Q: What is the target?

A: It is a putative bacterial pterin-4-alpha-carbinolamine dehydratase, paired here with a 69-residue minibinder. All structures and binding effects discussed are computed, and none is measured.

Q: The target sequence is: MKEAFFMCAALTQSQIEEALKGLDGWSVEHAKLLKVYKLKDFKAALAFINLIGALAERLDHHPEIHNSWNRVTLRLCTHDAGGQITEKDLTLARAIQSVSLP

The starting binder is: DEDDPDYFSFSLFFGGDPIFLFMRIKGRNYFVFVFRDGKIEIEPPGEPSEEAKEFVEAVAKFVESILKL

Backbone model:
């Protein structure tokens, strides 16, 4: 229904700052939520990306994923809100935070 | 240098059909499209090297497995 699209409105700076208190290692950079994970090796990084992909598919909301060897950088924003941060991004970040690192 | 992005890195963009990957392998760029029906297309400005092909195929298969959710 159309209400879901309106509930994806951009969050205020204050709302984002409060949410970040519960999101260890997440920050805001260039209007996106950002977190860098450093895994044991490349295989662990790919395993982590696979887990993140599964979460993203279930939530129908996807991060930008950048991998360089054992590092995985996640950037979250909502394109329908002009590339800004919405509650969908916070929901995804919380889900990602609950993943056991491989 | 294993942490050098020019040695190996990729960016994965979910957004619809296809899912897009931009890969950089030893200074060369590859564009990989993974379609939700399982089709995979690779569009380098030239054929990928045999070494790069292995990386591209591994990552593409990884993304393909995710799509089956």
């Amino acid at each position: 229904m159309k209400e879901a699209f309106f509930m994806c409105a951009a969050l205020t700076q204050s709302q984002i700052e409060e949410a970040l208190k519960g999101l260890d290692g997440w920050s805001v950079e260039h209007a996106k939520l950002l977190k860098v994970y450093k895994l044991k090796d490349f295989k662990a990084a790919l395993a982590f990306i696979n887990l993140i992909g599964a979460l993203a598919e279930r939530l129908d909301h996807h991060p930008e994923i950048h991998n360089s060897w054992n590092r995985v950088t996640l950037r979250l924003c909502t394109h329908d809100a002009g590339g800004q941060i919405t509650e969908k991004d916070l929901t995804l970040a919380r889900a990602i935070q609950s993943v056991s690192l491989p | 240098d294993e942490d050098d992005p020019d040695y190996f890195s990729f960016s994965l963009f979910f957004g619809g059909d296809p899912i897009f990957l931009f890969m950089r392998i030893k200074g060369r760029n590859y564009f990989v499209f993974v379609f939700r029906d399982g089709k995979i297309e690779i569009e380098p400005p030239g054929e990928p090297s045999e070494e790069a092909k292995e990386f591209v195929e591994a990552v593409a298969k990884f993304v393909e497995s995710i799509l089956k959710l």

Where do they meet?

A: The site spans a helical face of the target, including L46, I49 and N50, and a strand from E64 to S68, followed by W69. The binder's first strand pairs with that strand, while its helix lies against the helical face.

Q: Each candidate is compared with the parent, the best design so far, and all substitutions are in the binder. What about D to H at position 3 with R to Y at position 36?

A: Predicted affinity holds about steady, so the parent stays. Both positions are in loops. H3 packs and hydrogen-bonds with target W69, which D3 only grazes, while Y36 loses the salt bridge to target E57. Gain and loss may cancel.

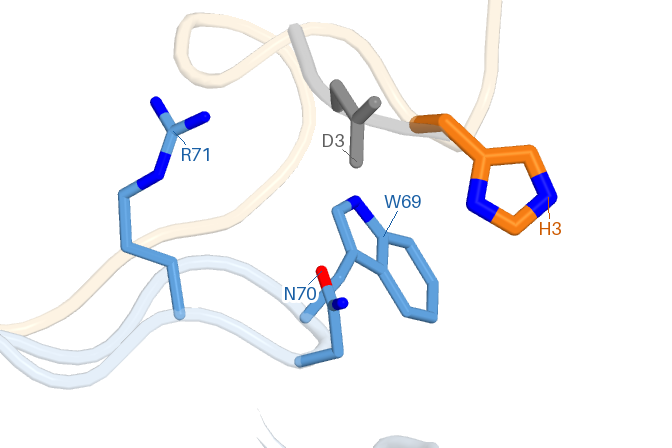
D to H at position 3 near target W69, N70 and R71, with the old side chain gray, the new one orange and the target blue. In every panel, a dashed line is a polar contact in that particular model; the text counts only contacts that most of the models share.

Q: And F to G at position 13 with F to M at position 62?

A: Predicted affinity falls, and the binder cannot be placed reliably. The parent's F13 rests on target E64, and its helix residue F62 covers target L46, I49 and N50. Glycine removes a side chain and may loosen the strand, though either substitution could be responsible.

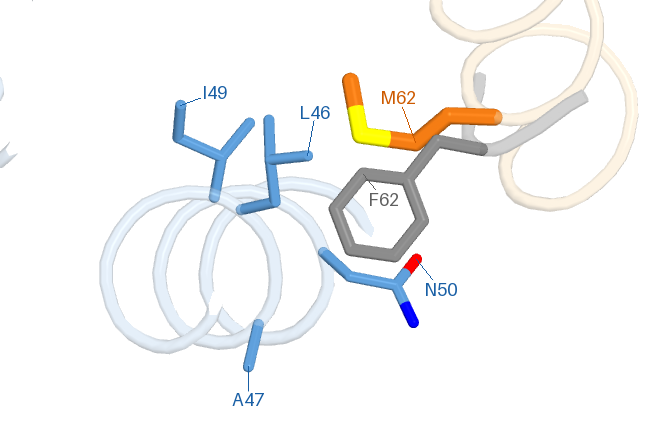
F to M at position 62, with target L46, A47, I49 and N50.

Q: What follows from P to A at position 5 and L to F at position 12?

A: The pair is expected to reduce affinity, leaving the binding mode uncertain. Loop residue P5 only brushes target S68, but L12 both packs and pairs backbones with target I65. A ring may fit poorly there.

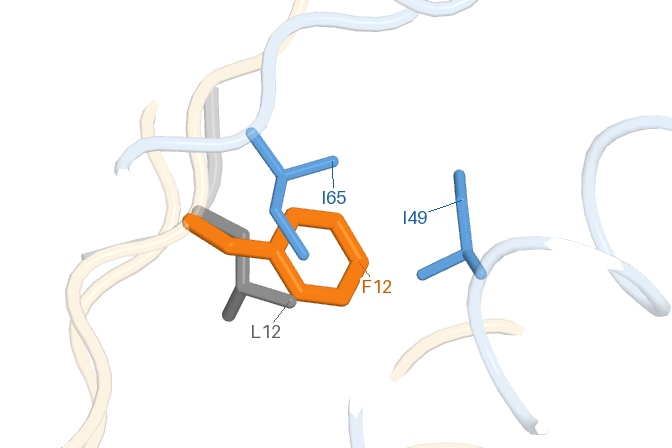
L to F at position 12, overlaid on the parent's pose near target I49 and I65.

Q: How about I to R at position 66 with L to M at position 69?

A: Predicted affinity drops, with no dependable model of the complex. The binder's I66 lies against target N50 and G53, where a long, charged side chain may be hard to accommodate. Its terminal L69 has no lasting contact to lose.

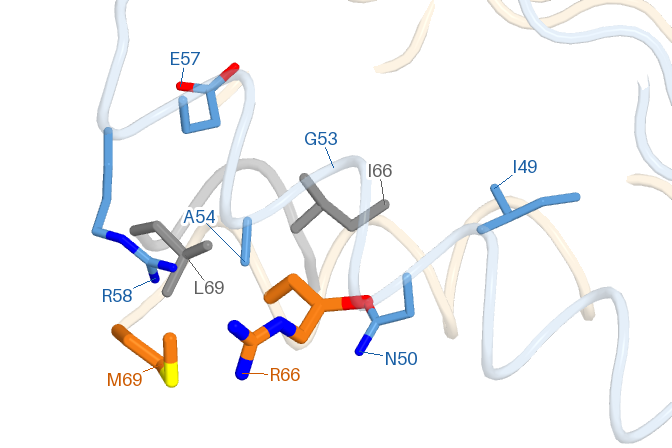
I to R at position 66 and L to M at position 69, with target I49, N50, G53, A54, E57 and R58.

Q: What of L to P at position 12 and F to Y at position 55?

A: They are expected to reduce affinity, and the docking is unresolved. Proline lacks a backbone NH, so it plausibly disrupts pairing with target I65. The helix residue F55 only skims target F42 and W69 in the parent.

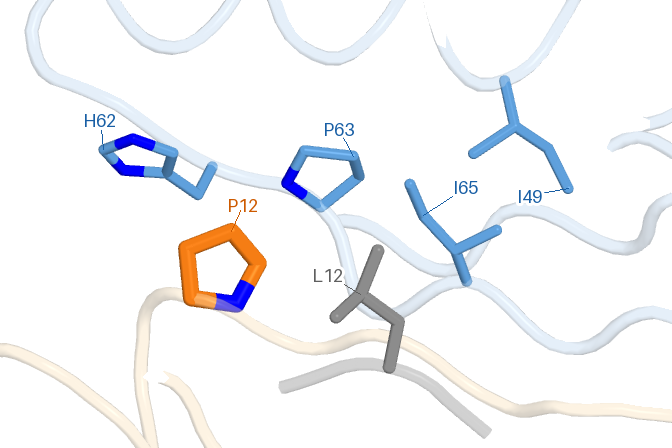
L to P at position 12, overlaid on the parent's pose near target I49, H62, P63 and I65.

Q: Suppose F to Q at position 10 comes with L to Y at position 69?

A: Predicted affinity falls, and no clear arrangement emerges. The binder's F10 pairs with target N67 and reaches target L46 and I49. Flexible, polar glutamine may be a poor replacement for its ring, though Y69 could contribute.

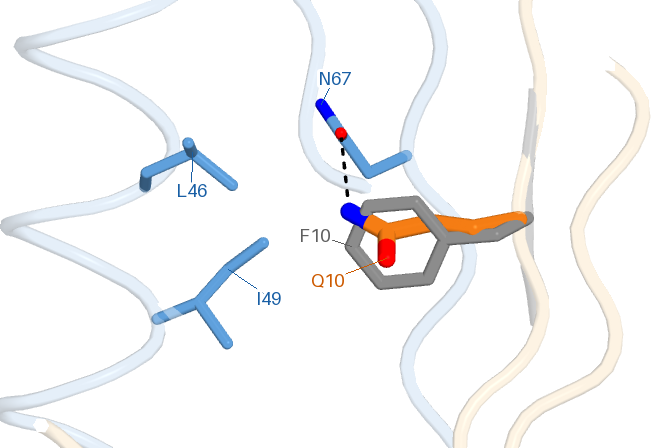
F to Q at position 10, with target L46, I49 and N67.

Q: And E to W at position 2 with F to R at position 13?

A: This is expected to reduce affinity, with the binder's placement in doubt. Its loop residue E2 scarcely meets target W69. Arginine might seem suited to target E64, but both candidates lacking F13 lose ground, hinting that the ring matters.

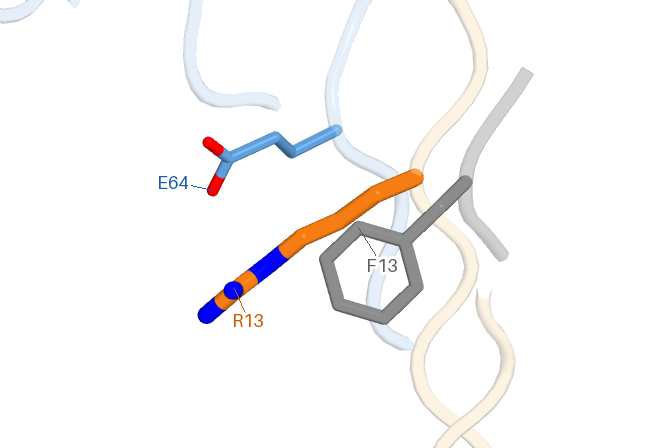
F to R at position 13, with target E64.

Q: What do S to W at position 11 and A to P at position 58 do?

A: Predicted affinity rises, and this becomes the parent. S11's hydrogen bond to target H66 gives way to W11 packing on target E64 and H66, and the broad indole probably covers that strand better. Helix position 58 makes no steady contact either way, but could act indirectly, since binder F14 and F55 also gain packing.

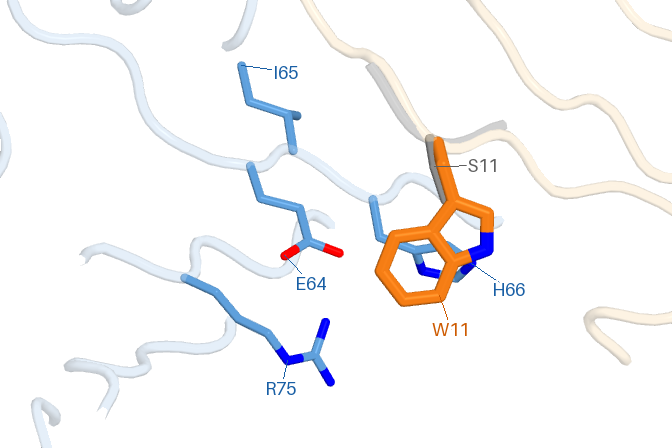
S to W at position 11, with target E64, I65, H66 and R75.

Q: How does F to H at position 10 fare with L to M at position 69?

A: Predicted affinity falls sharply, without a trustworthy structure. The binder's L69 only grazes target N50, so suspicion rests on histidine, smaller and more polar than the ring that meets target L46, I49 and N67.

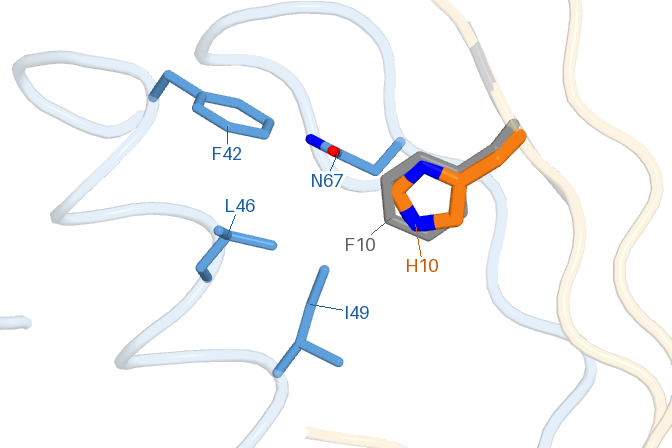
F to H at position 10, with target F42, L46, I49 and N67.

Q: What about S to E at position 9 with F to Y at position 10?

A: Together they are expected to enhance affinity, and both carry forward. E9 keeps serine's packing on target S68 and reaches target H66 with a hydrogen bond. Y10 gives up packing on target L46 and I49, but keeps the backbone pairing with target N67 and adds a hydrogen bond to it. Either new polar contact could explain the gain.

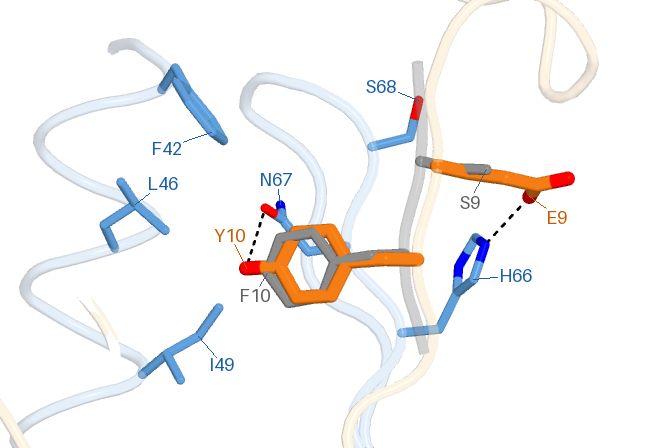
F to Y at position 10 and S to E at position 9, with target F42, L46, I49, H66, N67 and S68.

Q: And F to W at position 8 with Y to F at position 10?

A: A steep fall in affinity is predicted, and the complex is poorly defined. Removing Y10's hydroxyl presumably costs a bond to target N67. However, earlier parents tolerate F10, so tryptophan may also be too bulky where F8 meets target F42 and W69.

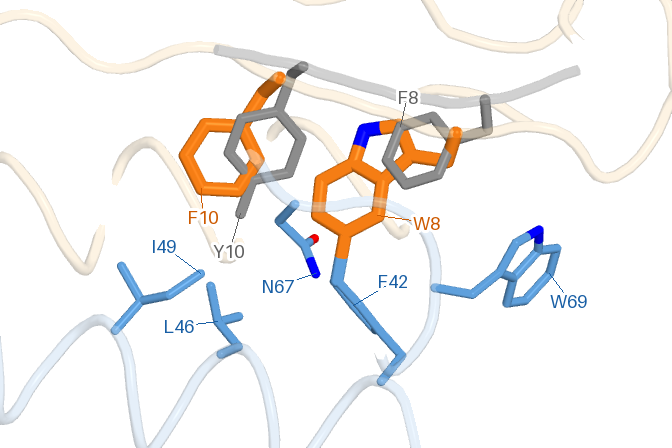
Y to F at position 10 and F to W at position 8, with target F42, L46, I49, N67 and W69.

Q: What happens with Y to S at position 7 and E to K at position 9?

A: Predicted affinity falls. In the loop, S7 trades packing on target W69 for a hydrogen bond. K9 still touches target S68 but loses target H66, which an acid probably suits better. New backbone hydrogen bonds from binder D1 and P5 do not compensate.

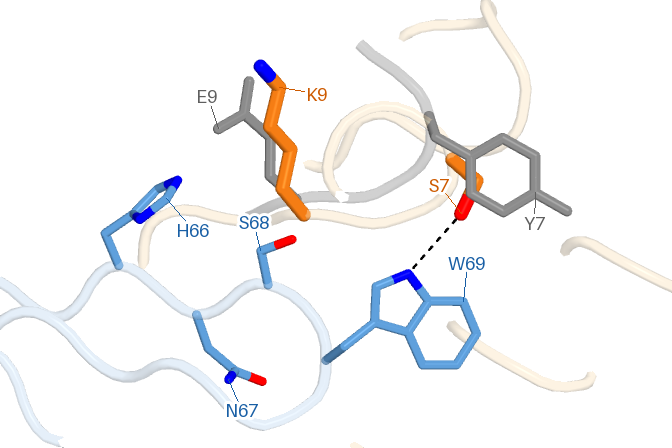
E to K at position 9 and Y to S at position 7, with target H66, N67, S68 and W69.

Q: How about E to L at position 9 with F to D at position 62?

A: These are expected to reduce affinity greatly, and no reliable pose remains. Leucine's side chain cannot hydrogen-bond to target H66, while aspartate puts a charge where F62 meets hydrophobic target L46. Both plausibly hurt.

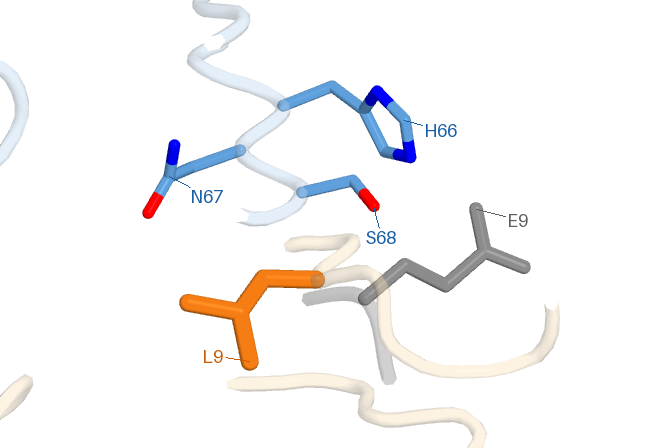
E to L at position 9, overlaid on the parent's pose near target H66, N67 and S68.

Q: What of D to N at position 3 and W to S at position 11?

A: Predicted affinity declines. Neutral N3 loses the salt bridge that D3 makes with target R71 in this parent. S11 hardly reaches target I65 and H66, consistent with tryptophan's bulk being useful.

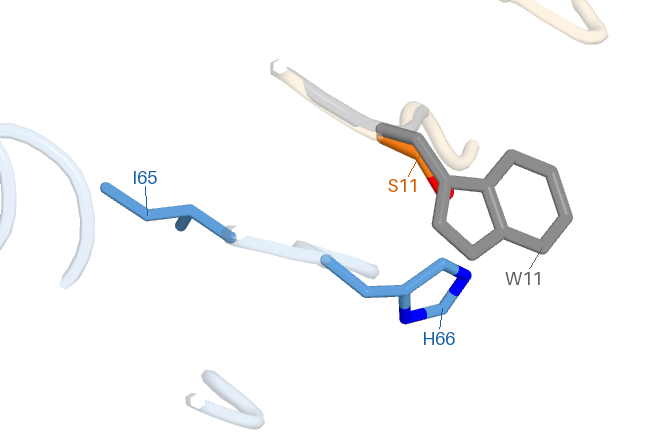
W to S at position 11, with target I65 and H66.

Q: And F to V at position 62 with L to Q at position 69?

A: Predicted affinity rises substantially, giving a new parent. F62 has come to touch only target L46, whereas V62 meets L46 and N50. Q69 gains packing on target A54, and binder S65 now hydrogen-bonds to target N50. The compact valine may let the helix settle better, though the credit cannot be divided.

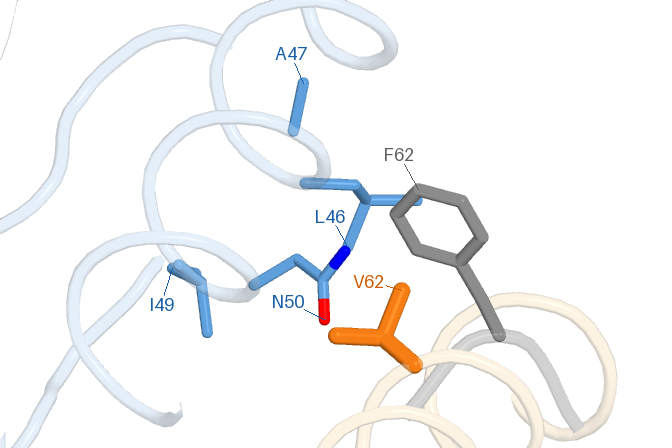
F to V at position 62, with target L46, A47, I49 and N50.

Q: What comes of W to D at position 11 and I to F at position 25?

A: The combination is expected to reduce affinity. D11 packs and hydrogen-bonds with target H66, suggesting that a polar bond is no substitute for tryptophan's broad surface. Position 25, on the second strand, stays off the interface but could affect the fold.

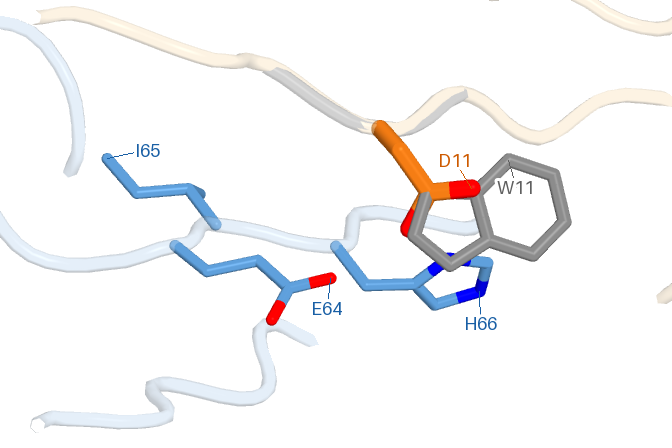
W to D at position 11, with target E64, I65 and H66.

Q: How do P to A at position 18 and E to A at position 57 compare?

A: They are expected to enhance affinity, and both are kept. Neither the second-strand position 18 nor the helix position 57 contacts the target steadily, and binder F14 loses its packing on target I65. The contacts do not explain this gain.

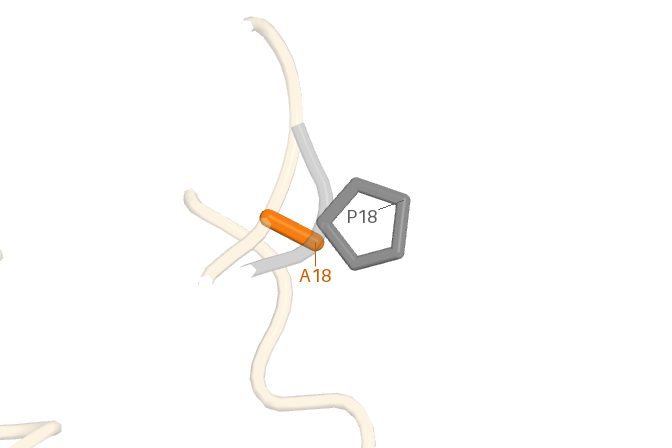
P to A at position 18, with no target residue near enough to draw.

Q: What about Y to I at position 10 with F to T at position 14?

A: Predicted affinity falls a long way, and the binder's position becomes uncertain. Isoleucine cannot make tyrosine's side-chain bond to target N67, and threonine offers less surface than F14 lays on target H62 and P63. Either loss could matter.

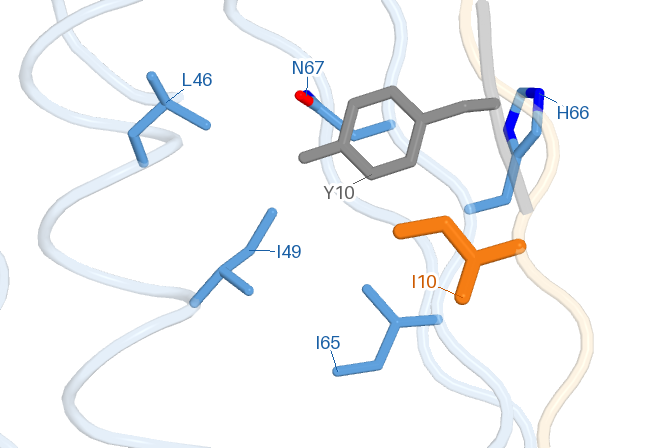
Y to I at position 10, overlaid on the parent's pose near target L46, I49, I65, H66 and N67.

Q: Which design is best overall?

A: The candidate that introduces A18 and A57, which also carries E9, Y10, W11, P58, V62 and Q69. Its predicted affinity is far above the starting binder's, and its interface is modelled with confidence.

Its sequence is: DEDDPDYFEYWLFFGGDAIFLFMRIKGRNYFVFVFRDGKIEIEPPGEPSEEAKEFVAPVAKVVESILKQ

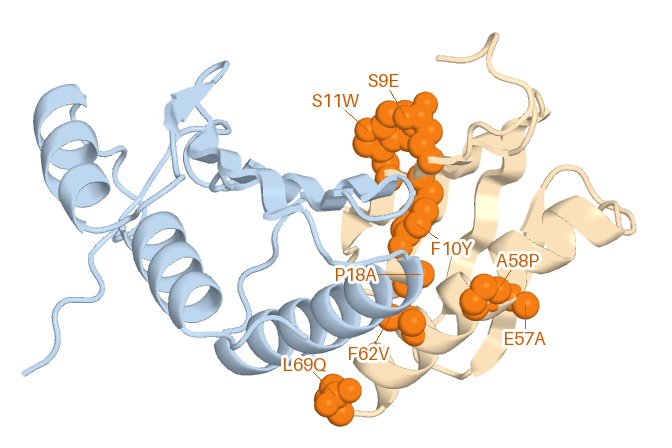
The final complex, with the target pale blue, the binder pale orange and side chains that differ from the start as orange spheres.

Q: What does this target want from a binder?

A: The predictions favor an aromatic-rich strand at binder positions 8 to 14, with Y10 and L12 pairing backbones with target N67 and I65. They favor F8 against target F42 and W69, an acid at 9 and tryptophan at 11 beside target H66, and tyrosine's hydroxyl at 10. F13 covers target E64, and F14 covers target H62 and P63.

Along the binder's helix, they favor compact hydrophobic residues at 62 and 66, facing target L46 to G53, with S65 bonding to target N50 and Q69 resting on target A54.

They disfavor tryptophan at binder position 8, proline or phenylalanine at 12, losing the rings at 10, 11, 13 or 14, lysine or leucine at 9, and charge at 62 or 66. Because the substitutions come in pairs, each single-position preference remains an inference.